# Reviewing a minibinder against a mycothiol-dependent maleylpyruvate isomerase domain protein

The starting design is a 92-residue helical minibinder. Its target is a mycothiol-dependent maleylpyruvate isomerase metal-binding domain-containing protein from Actinomycetes, possibly just one domain of it.

Target: MSERADRIIAALRSGHDHLASLAGGWGAGDLTRASGAAEWDVSQVLSHLGSGAEIGLATLEGALEGTGPKDADFNKSVWARWDAMSPGERAEAFVPANEALVARYESVSNRLGFPG

Starting design: DEDDEDEDEIDALFDEDVEEAQSRLASAFASAEPDERDDLLRIALVARWRDVREHALIPRPPPSRGAGRAERRRERARIRERVREELREILA

Modelled complex:
């Protein structure tokens, strides 16, 4: 169980490092190019993943600390803030947001078979 | 032909989107037994990993705007199958 979780966390870290490297090289033309998500350009994908990282981190910390979930107004406010960002701002904000979520999972991985 | 235990587990992990997994984590973690807590965390982790992989398409740049709708749909299907296979390798 915990070995599989560690493998998934490592895959998440590897994916993050790769995305962070790519995003560091993207300019406005790259960020407004159509993505694999049919209705989104690259910057909108980064907004989806970045806002998802923020919400995911809040959810994970709420569970681990016993404070419970954020309400729907929190999620809406996060989405609104990311939607208001420019393509460049989304790329810049994505990296630290995703890093924070990945790091939180890494910190818990040493304890995933543990809470019992 | 996809009846083995590993395929059933992978199907279950691919059934939950990230929002569903997060909602279950948030609502159930505090009252769950230790092994159930681990399951909730693992499910949320896998759902996040899958969401990232399916959207980021790490080895591929975004498609050109000239690509047709049917071509994009086939490409997304290929991506989902590739990500599913990557999960099999991780969980093997």
């Amino acid at each position: 169980m915990s070995e599989r979780a560690d493998r998934i966390i490592a895959a998440l870290r590897s994916g993050h490092d790769h995305l962070a490297s790519l995003a560091g090289g993207w300019g406005a033309g790259d960020l407004t190019r159509a993505s694999g998500a049919a209705e989104w350009d690259v910057s909108q994908v980064l907004s989806h993943l970045g806002s998802g990282a923020e919400i995911g981190l809040a959810t994970l910390e709420g569970a681990l600390e016993g404070t419970g979930p954020k309400d729907a107004d929190f999620n809406k406010s996060v989405w609104a803030r990311w939607d208001a960002m420019s393509p460049g701002e989304r790329a810049e904000a994505f990296v630290p947001a995703n890093e924070a979520l990945v790091a939180r999972y890494e910190s818990v991985s040493n304890r995933l078979g543990f809470p019992g | 032909d996809e009846d083995d235990e590993d395929e059933d587990e992978i199907d279950a992990l691919f059934d939950e989107d990230v929002e569903e997994a997060q909602s279950r984590l948030a609502s159930a973690f505090a009252s769950a037994e230790p092994d159930e807590r681990d399951d909730l965390l693992r499910i949320a982790l896998v759902a996040r990993w899958r969401d990232v992989r399916e959207h980021a398409l790490i080895p591929r740049p975004p498609p050109s705007r000239g690509a047709g709708r049917a071509e994009r749909r086939r490409e997304r299907a290929r991506i989902r199958e590739r990500v599913r296979e990557e999960l099999r390798e991780i969980l093997a």

The binder's third helix lies along the target's helices, with Leu45 and Trp49 against the patch around target Ile8, and Arg48 and His55 reaching target Leu49. Its second helix covers target Leu60, Ala63 and Leu64, and its C-terminus meets target Arg4 and Arg7. Every structure and binding outcome here is computed, and none is measured.

## Round 1: F29M/D38G/V46A

Binder Phe29 rests on target Ala63 and Leu64, Val46 touches target Ile8, and Asp38 has no steady partner. The variant should bind about as well as the starting design, which is retained.

Met29 keeps Ala63, Ala46 only grazes Ile8, and Gly38 makes no contact. These modest losses of hydrophobic packing appear tolerable.

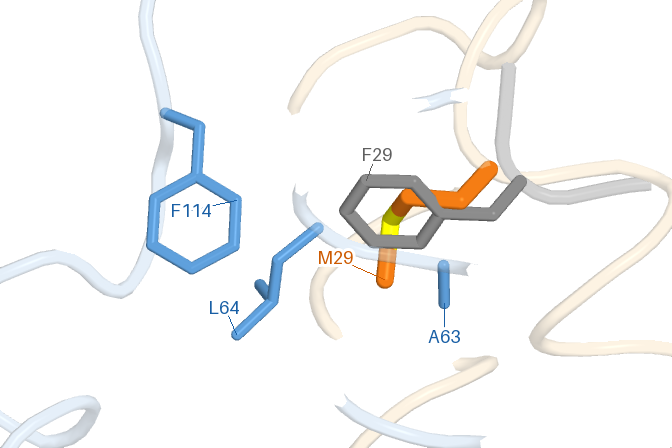
F29M beside target Ala63, Leu64 and Phe114, with the old side chain gray, the new one orange and target residues blue. Throughout, dashed lines are the polar contacts of just the one model drawn; the text goes by what most predictions agree on, which may be fewer bonds.

## Round 2: F29P/H55Y/I58L

Besides Phe29, this round changes binder His55, which packs against target Trp40, Val45, His48 and Leu49, and Ile58, which has no steady contact. For predicted binding, the combination is detrimental, and it is dropped.

Tyr55 adds target Ala37, and Leu58 reaches target Gly36 and Ala37. However, Pro29 loses contact and binder Leu25 leaves target Leu60. Proline may distort the second helix, though the tyrosine could also be responsible.

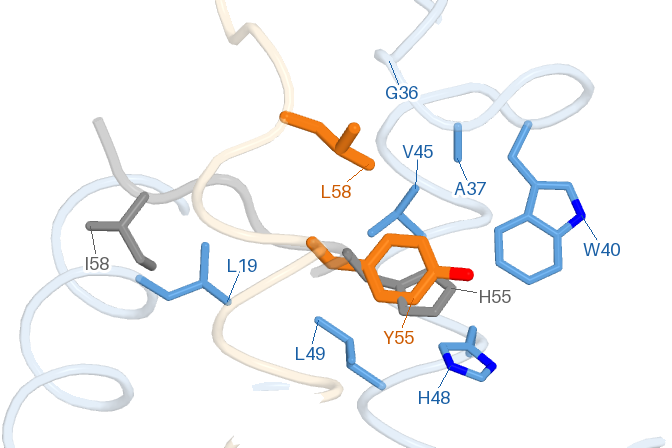
H55Y and I58L with target Gly36, Ala37, Trp40, Val45, His48 and Leu49.

## Round 3: W49F/P63A

Binder Trp49 spans target Ile8, Ala11 and Leu12, while Pro63 has no steady contact. Next to the starting design, the variant is predicted to bind far worse, and it is discarded.

Phe49 holds only Ala11, and binder Leu25, Val46 and Ala56 each lose packing. The smaller ring probably covers this patch poorly, although Ala63, still without a partner, could also loosen the binder's loop.

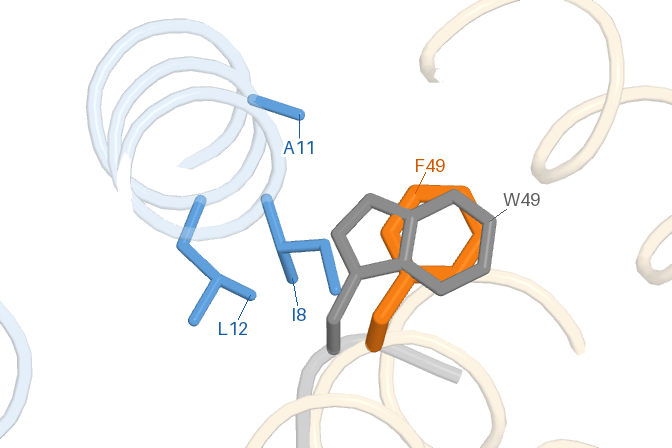
W49F with target Ile8, Ala11 and Leu12.

## Round 4: W49L/V52R/P63F

Binder Trp49 and Pro63 change again, along with Val52, which only brushes target Leu12, Leu19 and Leu49. In the prediction, these mutations strongly disfavor complex formation, so the starting design stays.

The variant has no reliable docked arrangement from which to read contacts. Losing the indole while placing a long, charged arginine among leucines is a plausible cause.

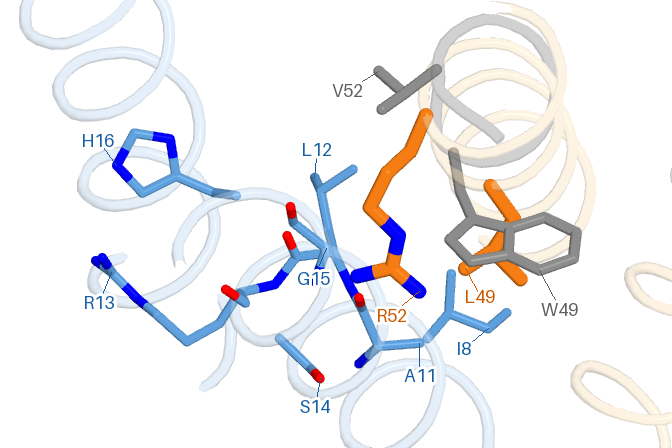
W49L and V52R, laid onto the earlier design's pose, with target Ile8, Ala11, Leu12, Gly15 and His16.

## Round 5: V52Q/A56E/I58L

Binder Val52 sits loosely among the target's leucines, Ala56 touches target Leu19, and Ile58 has no partner. With these mutations, binding is expected to increase, and the variant becomes the best design so far.

Gln52 packs on target Leu12 and Leu19 and hydrogen-bonds to target Asn98 and the Leu12 backbone. Glu56 lies along target Gly15, His18 and Leu19, hydrogen-bonding to His18, while Leu58 meets target Gly36 and Ala37. Longer side chains with polar tips seem to fill space and satisfy polar groups together, but the credit cannot be divided among the three mutations.

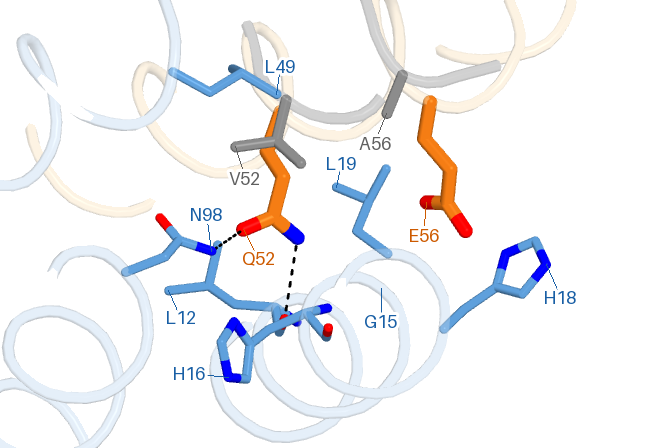
V52Q and A56E with target Leu12, Gly15, His18, Leu19 and Asn98.

## Round 6: E9D/D38M/L41R

In the current model, binder Glu9 has no steady partner, Asp38 grazes target Arg111 and Gly113, and Leu41 packs on target Leu64 and Leu112. Predicted binding is impaired, and the round 5 design stays.

Asp9 and Met38 make no steady contact. Arg41 lies against target Leu60 and Leu64, and binder Val46 loses target Ile8. Placing a charge against leucines may account for the decline.

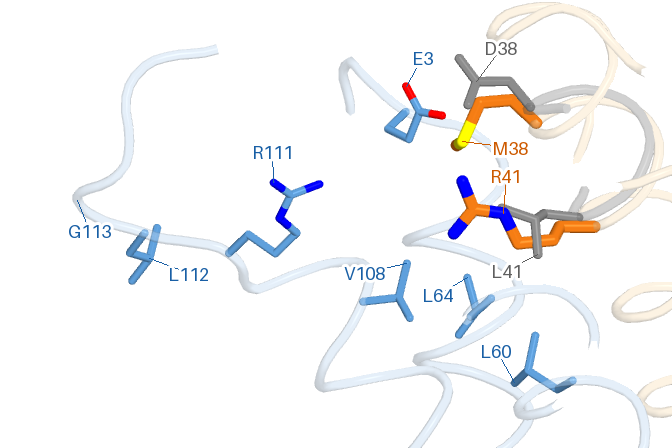
L41R and D38M with target Leu60, Leu64, Arg111, Leu112 and Gly113.

## Round 7: R42M/W49A/P62L

Binder Arg42 touches target Phe114, Trp49 covers the patch around target Ile8, and Pro62 rests on target Ala34. The variant should bind less tightly than the best design so far, and it is set aside.

Met42 moves to target Arg4 and Ala5, and Leu62 to target Ser35. Ala49 hardly reaches Ile8 and Leu12, and the second helix loses some packing. The missing indole is the likeliest cost, though the contacts do not explain why this decline is milder than in round 3.

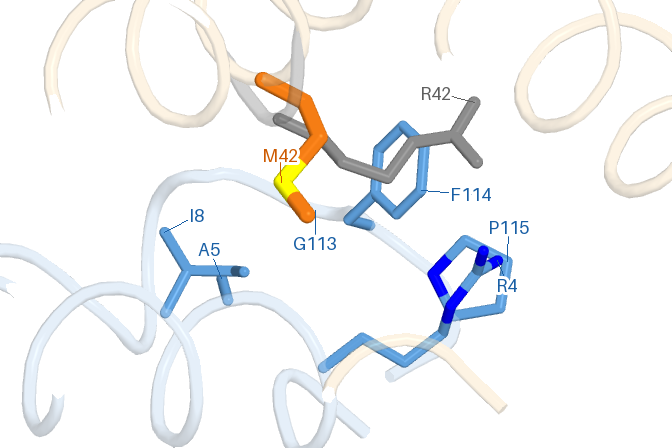
R42M with target Arg4, Ala5, Ile8 and Phe114.

## Round 8: P62V/R65K

Both mutations lie in the binder's loop, where Pro62 touches target Ala34 and Arg65 has no steady contact. As far as modelled binding goes, the pair is neutral, and it is not kept.

Val62 skims target Arg33 and Ala34, and Lys65 stays free. This stretch of loop probably contributes little.

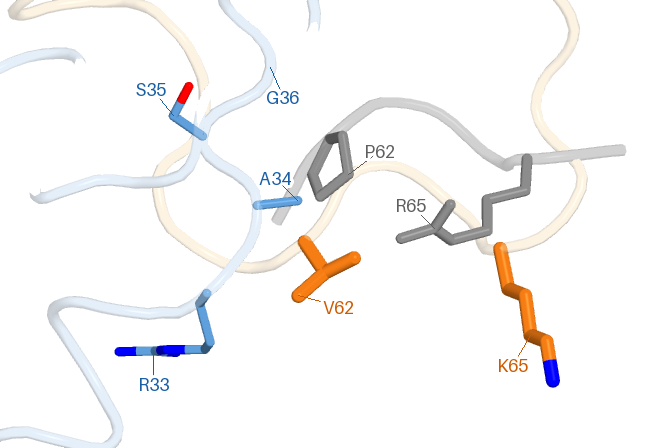
P62V and R65K near target Arg33, Ala34, Ser35 and Gly36.

## Round 9: F29Q/Q52M

Binder Phe29 covers target Ala63 and Leu64, and Gln52 hydrogen-bonds to target Asn98 and the Leu12 backbone. Next to the best design so far, the variant is predicted to bind far worse, and it is rejected.

Gln29 shifts to target Gly62, Ala63 and Gly68. Met52 packs on target Leu12, Gly15, His16 and Leu49 without hydrogen bonds, and binder Glu56 loses target Leu19. Packing alone seems a poor substitute for the amide at 52, although a polar residue at 29 may share the blame.

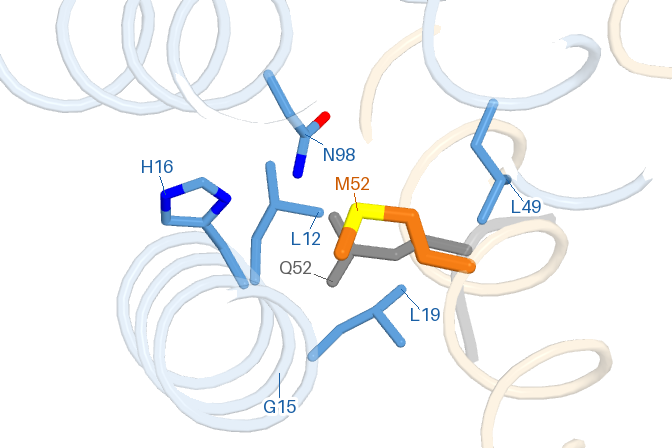
Q52M with target Leu12, Gly15, His16, Leu49 and Asn98.

## Round 10: F29W/E56Y

Binder Phe29 changes again, now with Glu56, which lies along target Gly15, His18 and Leu19 and hydrogen-bonds to His18. The prediction leaves complex formation essentially unaffected, so the round 5 design stands.

Trp29 keeps target Ala63 and Leu64 and adds a hydrogen bond to the Ala63 backbone. Tyr56 trades His18 for packing on target Leu19 and Trp26. Both positions appear to accept large aromatics, unless a gain at one hides a loss at the other.

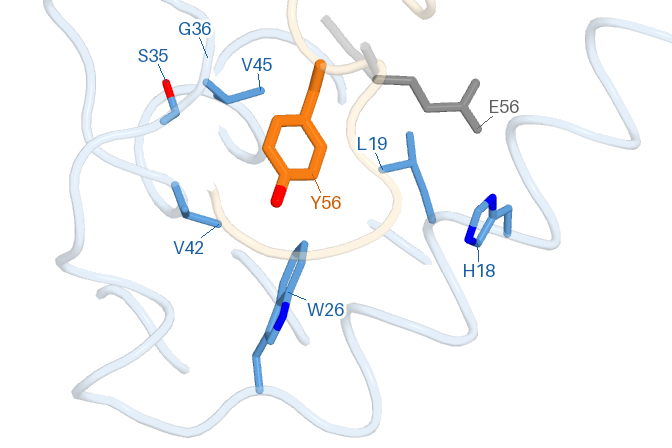
E56Y with target His18, Leu19 and Trp26.

## Round 11: R48Y/Q52V/H55P

Binder Arg48 packs on target Ala53 and Leu101 and hydrogen-bonds to target Asn98 and the Leu49 backbone. Gln52 also bonds to Asn98, and His55 rests on target Val45, His48 and Leu49. Binding is expected to fall sharply, and the mutations are dropped.

No trustworthy pose emerges. Removing both partners of Asn98 while putting proline into the binder's third helix probably undoes the center of the interface.

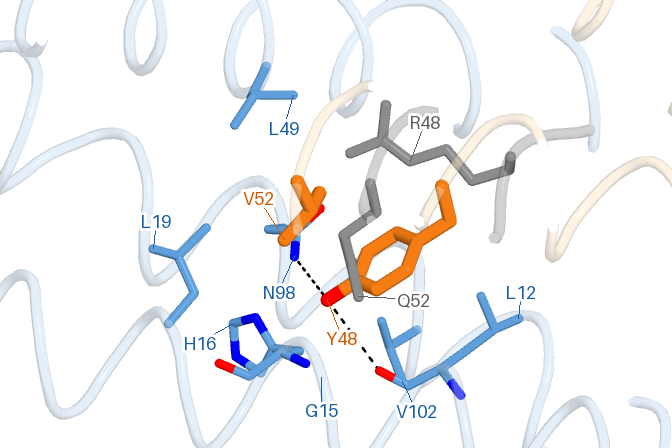
R48Y and Q52V with target Leu12, Leu19, Leu49 and Asn98.

## Round 12: A26W/H55S/I90Q

Binder Ala26 touches target Pro69, His55 packs around target His48, and Ile90 lies on target Arg7 and Ile8. Modelled binding is severely impaired, and the variant is discarded.

Trp26 still meets only Pro69, and Ser55 retains only target Leu49. Gln90 keeps the backbone hydrogen bond to Arg7 but stops packing against it. Lost packing at 55 and 90 is a likely cause, and the bulk at 26 may also disturb the fit.

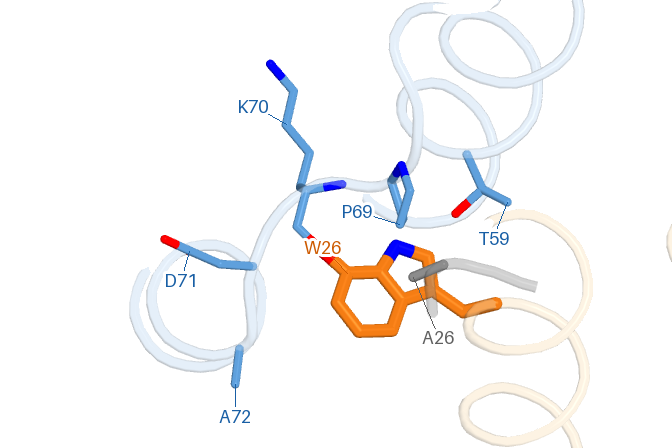
A26W, with the old binder laid onto the new pose, near target Thr59, Pro69 and Lys70.

## Round 13: R42E/I90L

Binder Arg42 touches target Phe114, and Ile90 packs on target Arg7 and Ile8. The variant should bind more tightly, and it replaces the round 5 design as the best so far.

Glu42 forms a salt bridge with target Arg4 and a hydrogen bond to target Ser2. Leu90 extends its packing to target Ala11, and binder Leu41 meets target Met1, although binder Leu91 loses its backbone bond to Arg4. Matching the charge of Arg4 and covering more hydrophobic surface could both help.

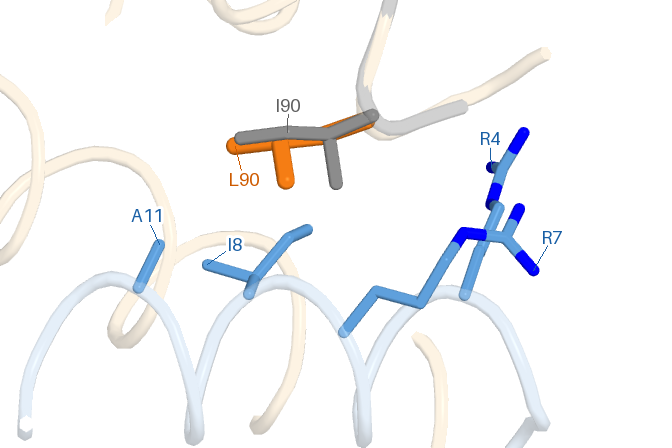
I90L with target Arg4, Arg7, Ile8 and Ala11.

## Round 14: D8R/R48E/L91E

Binder Asp8 has no steady partner, Arg48 bonds to target Asn98 and the Leu49 backbone, and Leu91 packs on target Arg4. For predicted binding, the set is strongly detrimental, and it is not kept.

Arg8 stays free, while Glu91 takes up a salt bridge with Arg4 and binder Glu9 loses its own. Glu48 keeps only target Leu101, and binder Leu25 leaves target Leu60 and Ala63. Glutamate is shorter than arginine and cannot donate a hydrogen bond to a backbone carbonyl, which makes R48E the leading suspect.

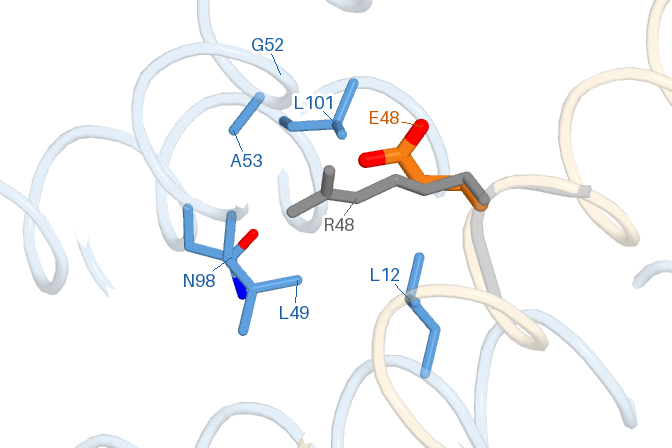
R48E with target Leu49, Ala53, Asn98 and Leu101.

## Round 15: W49F/H55Y/P59L

Binder Trp49 covers target Ile8, Ala11 and Leu12, His55 meets target Val45, His48 and Leu49, and Pro59 grazes target Ser35. Next to the best design so far, the variant is predicted to bind worse, so the round 13 design stays.

Phe49 loses Ile8, while Tyr55 adds target Ala37 and Trp40, and Leu59 finds target Trp26, Val42 and Val45. Farther away, binder Leu25 loses its packing and Glu9 its salt bridge. The local gains may come at the expense of the overall fit.

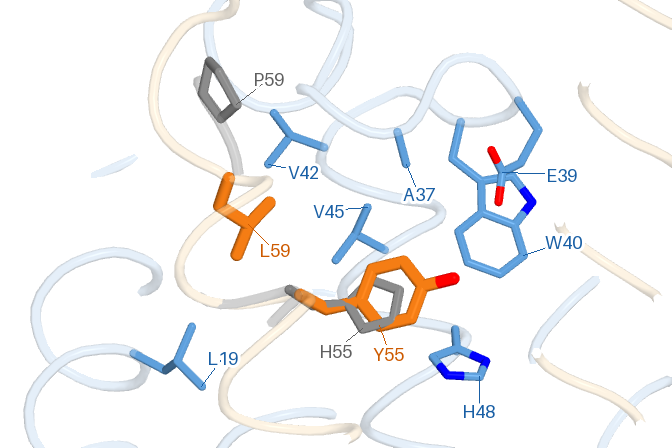
H55Y and P59L with target Ala37, Trp40, Val42, Val45 and His48.

## Round 16: D11E/H55Y

Binder Asp11 has no steady contact, and His55 sits against target Val45, His48 and Leu49. In the model, this pair strongly disfavors complex formation, and it is rejected.

Glu11 also makes no contact, so suspicion falls on Tyr55. It again reaches target Ala37 and Trp40 while binder Leu25 and Glu9 lose their partners. Leu25 leaves target Leu60 in every Tyr55 variant, suggesting that the larger ring shifts the binder.

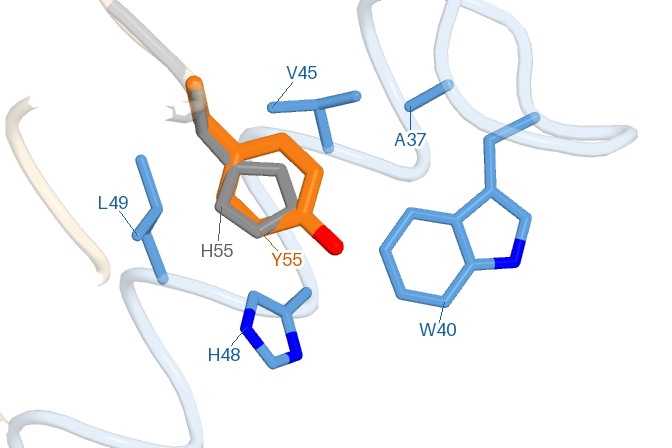
H55Y with target Ala37, Trp40, Val45, His48 and Leu49.

## Round 17: L25I/F29I/P61E

Binder Leu25 and Phe29 together cover target Leu60, Ala63 and Leu64, and Pro61 skims target Arg33. Binding is expected to decrease, and the round 13 design is retained.

Ile25 loses contact, Ile29 keeps only Ala63, and Glu61 forms no salt bridge with Arg33. Binder His55 also leaves target His48. Isoleucine branches close to the backbone and may lack the reach this surface needs.

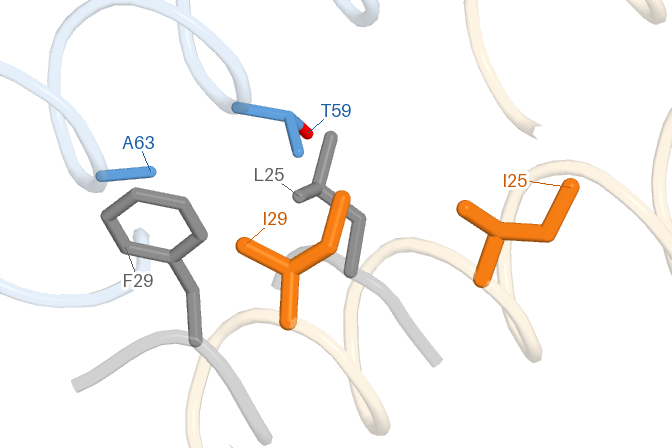
F29I and L25I, with the old binder laid onto the new pose, near target Thr59 and Ala63.

## Round 18: E42R/Q52V/E56A

These mutations restore three starting residues. Binder Glu42 pairs with target Arg4, Gln52 bonds to target Leu12 and Asn98, and Glu56 bonds to target His18. Predicted binding is impaired, and the reversions are dropped.

Arg42 now puts a positive charge near Arg4, and Val52 and Ala56 make only glancing contact with target Leu19. Since Leu58 and Leu90 remain, the result supports the three polar residues as a group.

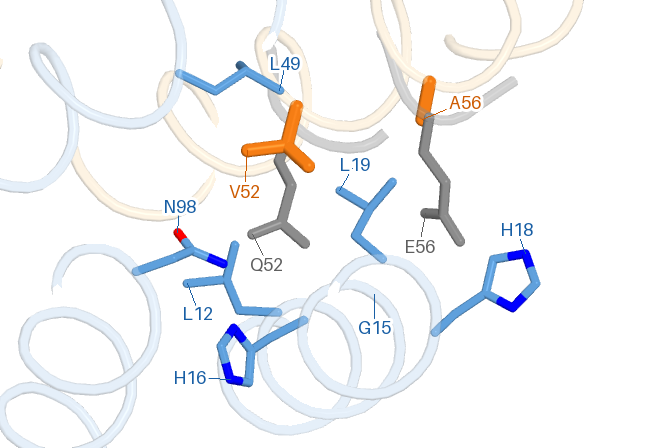
Q52V and E56A with target Leu12, His18, Leu19 and Asn98.

## The final design and what the target favors

The overall best is the round 13 design, carrying R42E/V52Q/A56E/I58L/I90L. It is predicted to bind better than the starting design, with a confidently modelled interface.

Final design: DEDDEDEDEIDALFDEDVEEAQSRLASAFASAEPDERDDLLEIALVARWRDQREHELLPRPPPSRGAGRAERRRERARIRERVREELRELLA

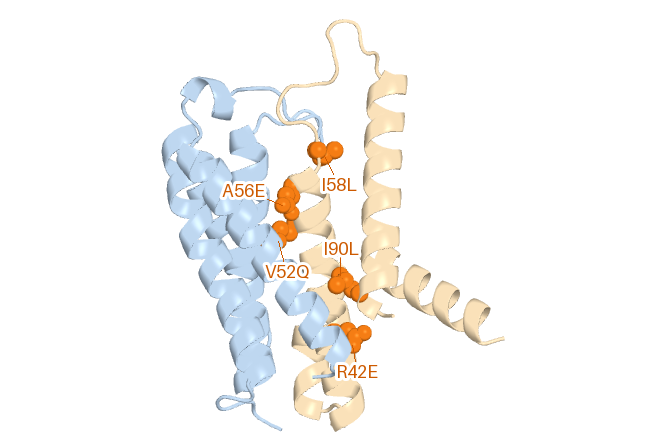
The whole final complex, with the target pale blue, the binder pale orange and side chains that differ from the start as orange spheres.

The predictions favor an interface carried by the binder's third helix, though most positions are judged from combined mutations. At its center, they favor Arg48 and Gln52 for hydrogen bonds to target Asn98 and the backbone, Trp49 for broad coverage of target Ile8, Ala11 and Leu12, and a compact His55 against target Val45, His48 and Leu49. Binder Leu45 and Asp51 also make contacts here but are untested.

Around that center, the predictions favor an acid at binder position 42 facing target Arg4, and leucines at 25, 58 and 90 for hydrophobic packing. Position 29 appears to accept Phe, Met or Trp, and position 56 Glu or Tyr, while loop positions 62 and 65 seem permissive.

The models argue against shrinking Trp49, replacing Arg48 or Gln52, putting tyrosine or serine at 55, and adding proline to the contacting helices. Extra local contacts do not reliably improve predicted binding, particularly when binder Leu25 loses its place on target Leu60 and Ala63.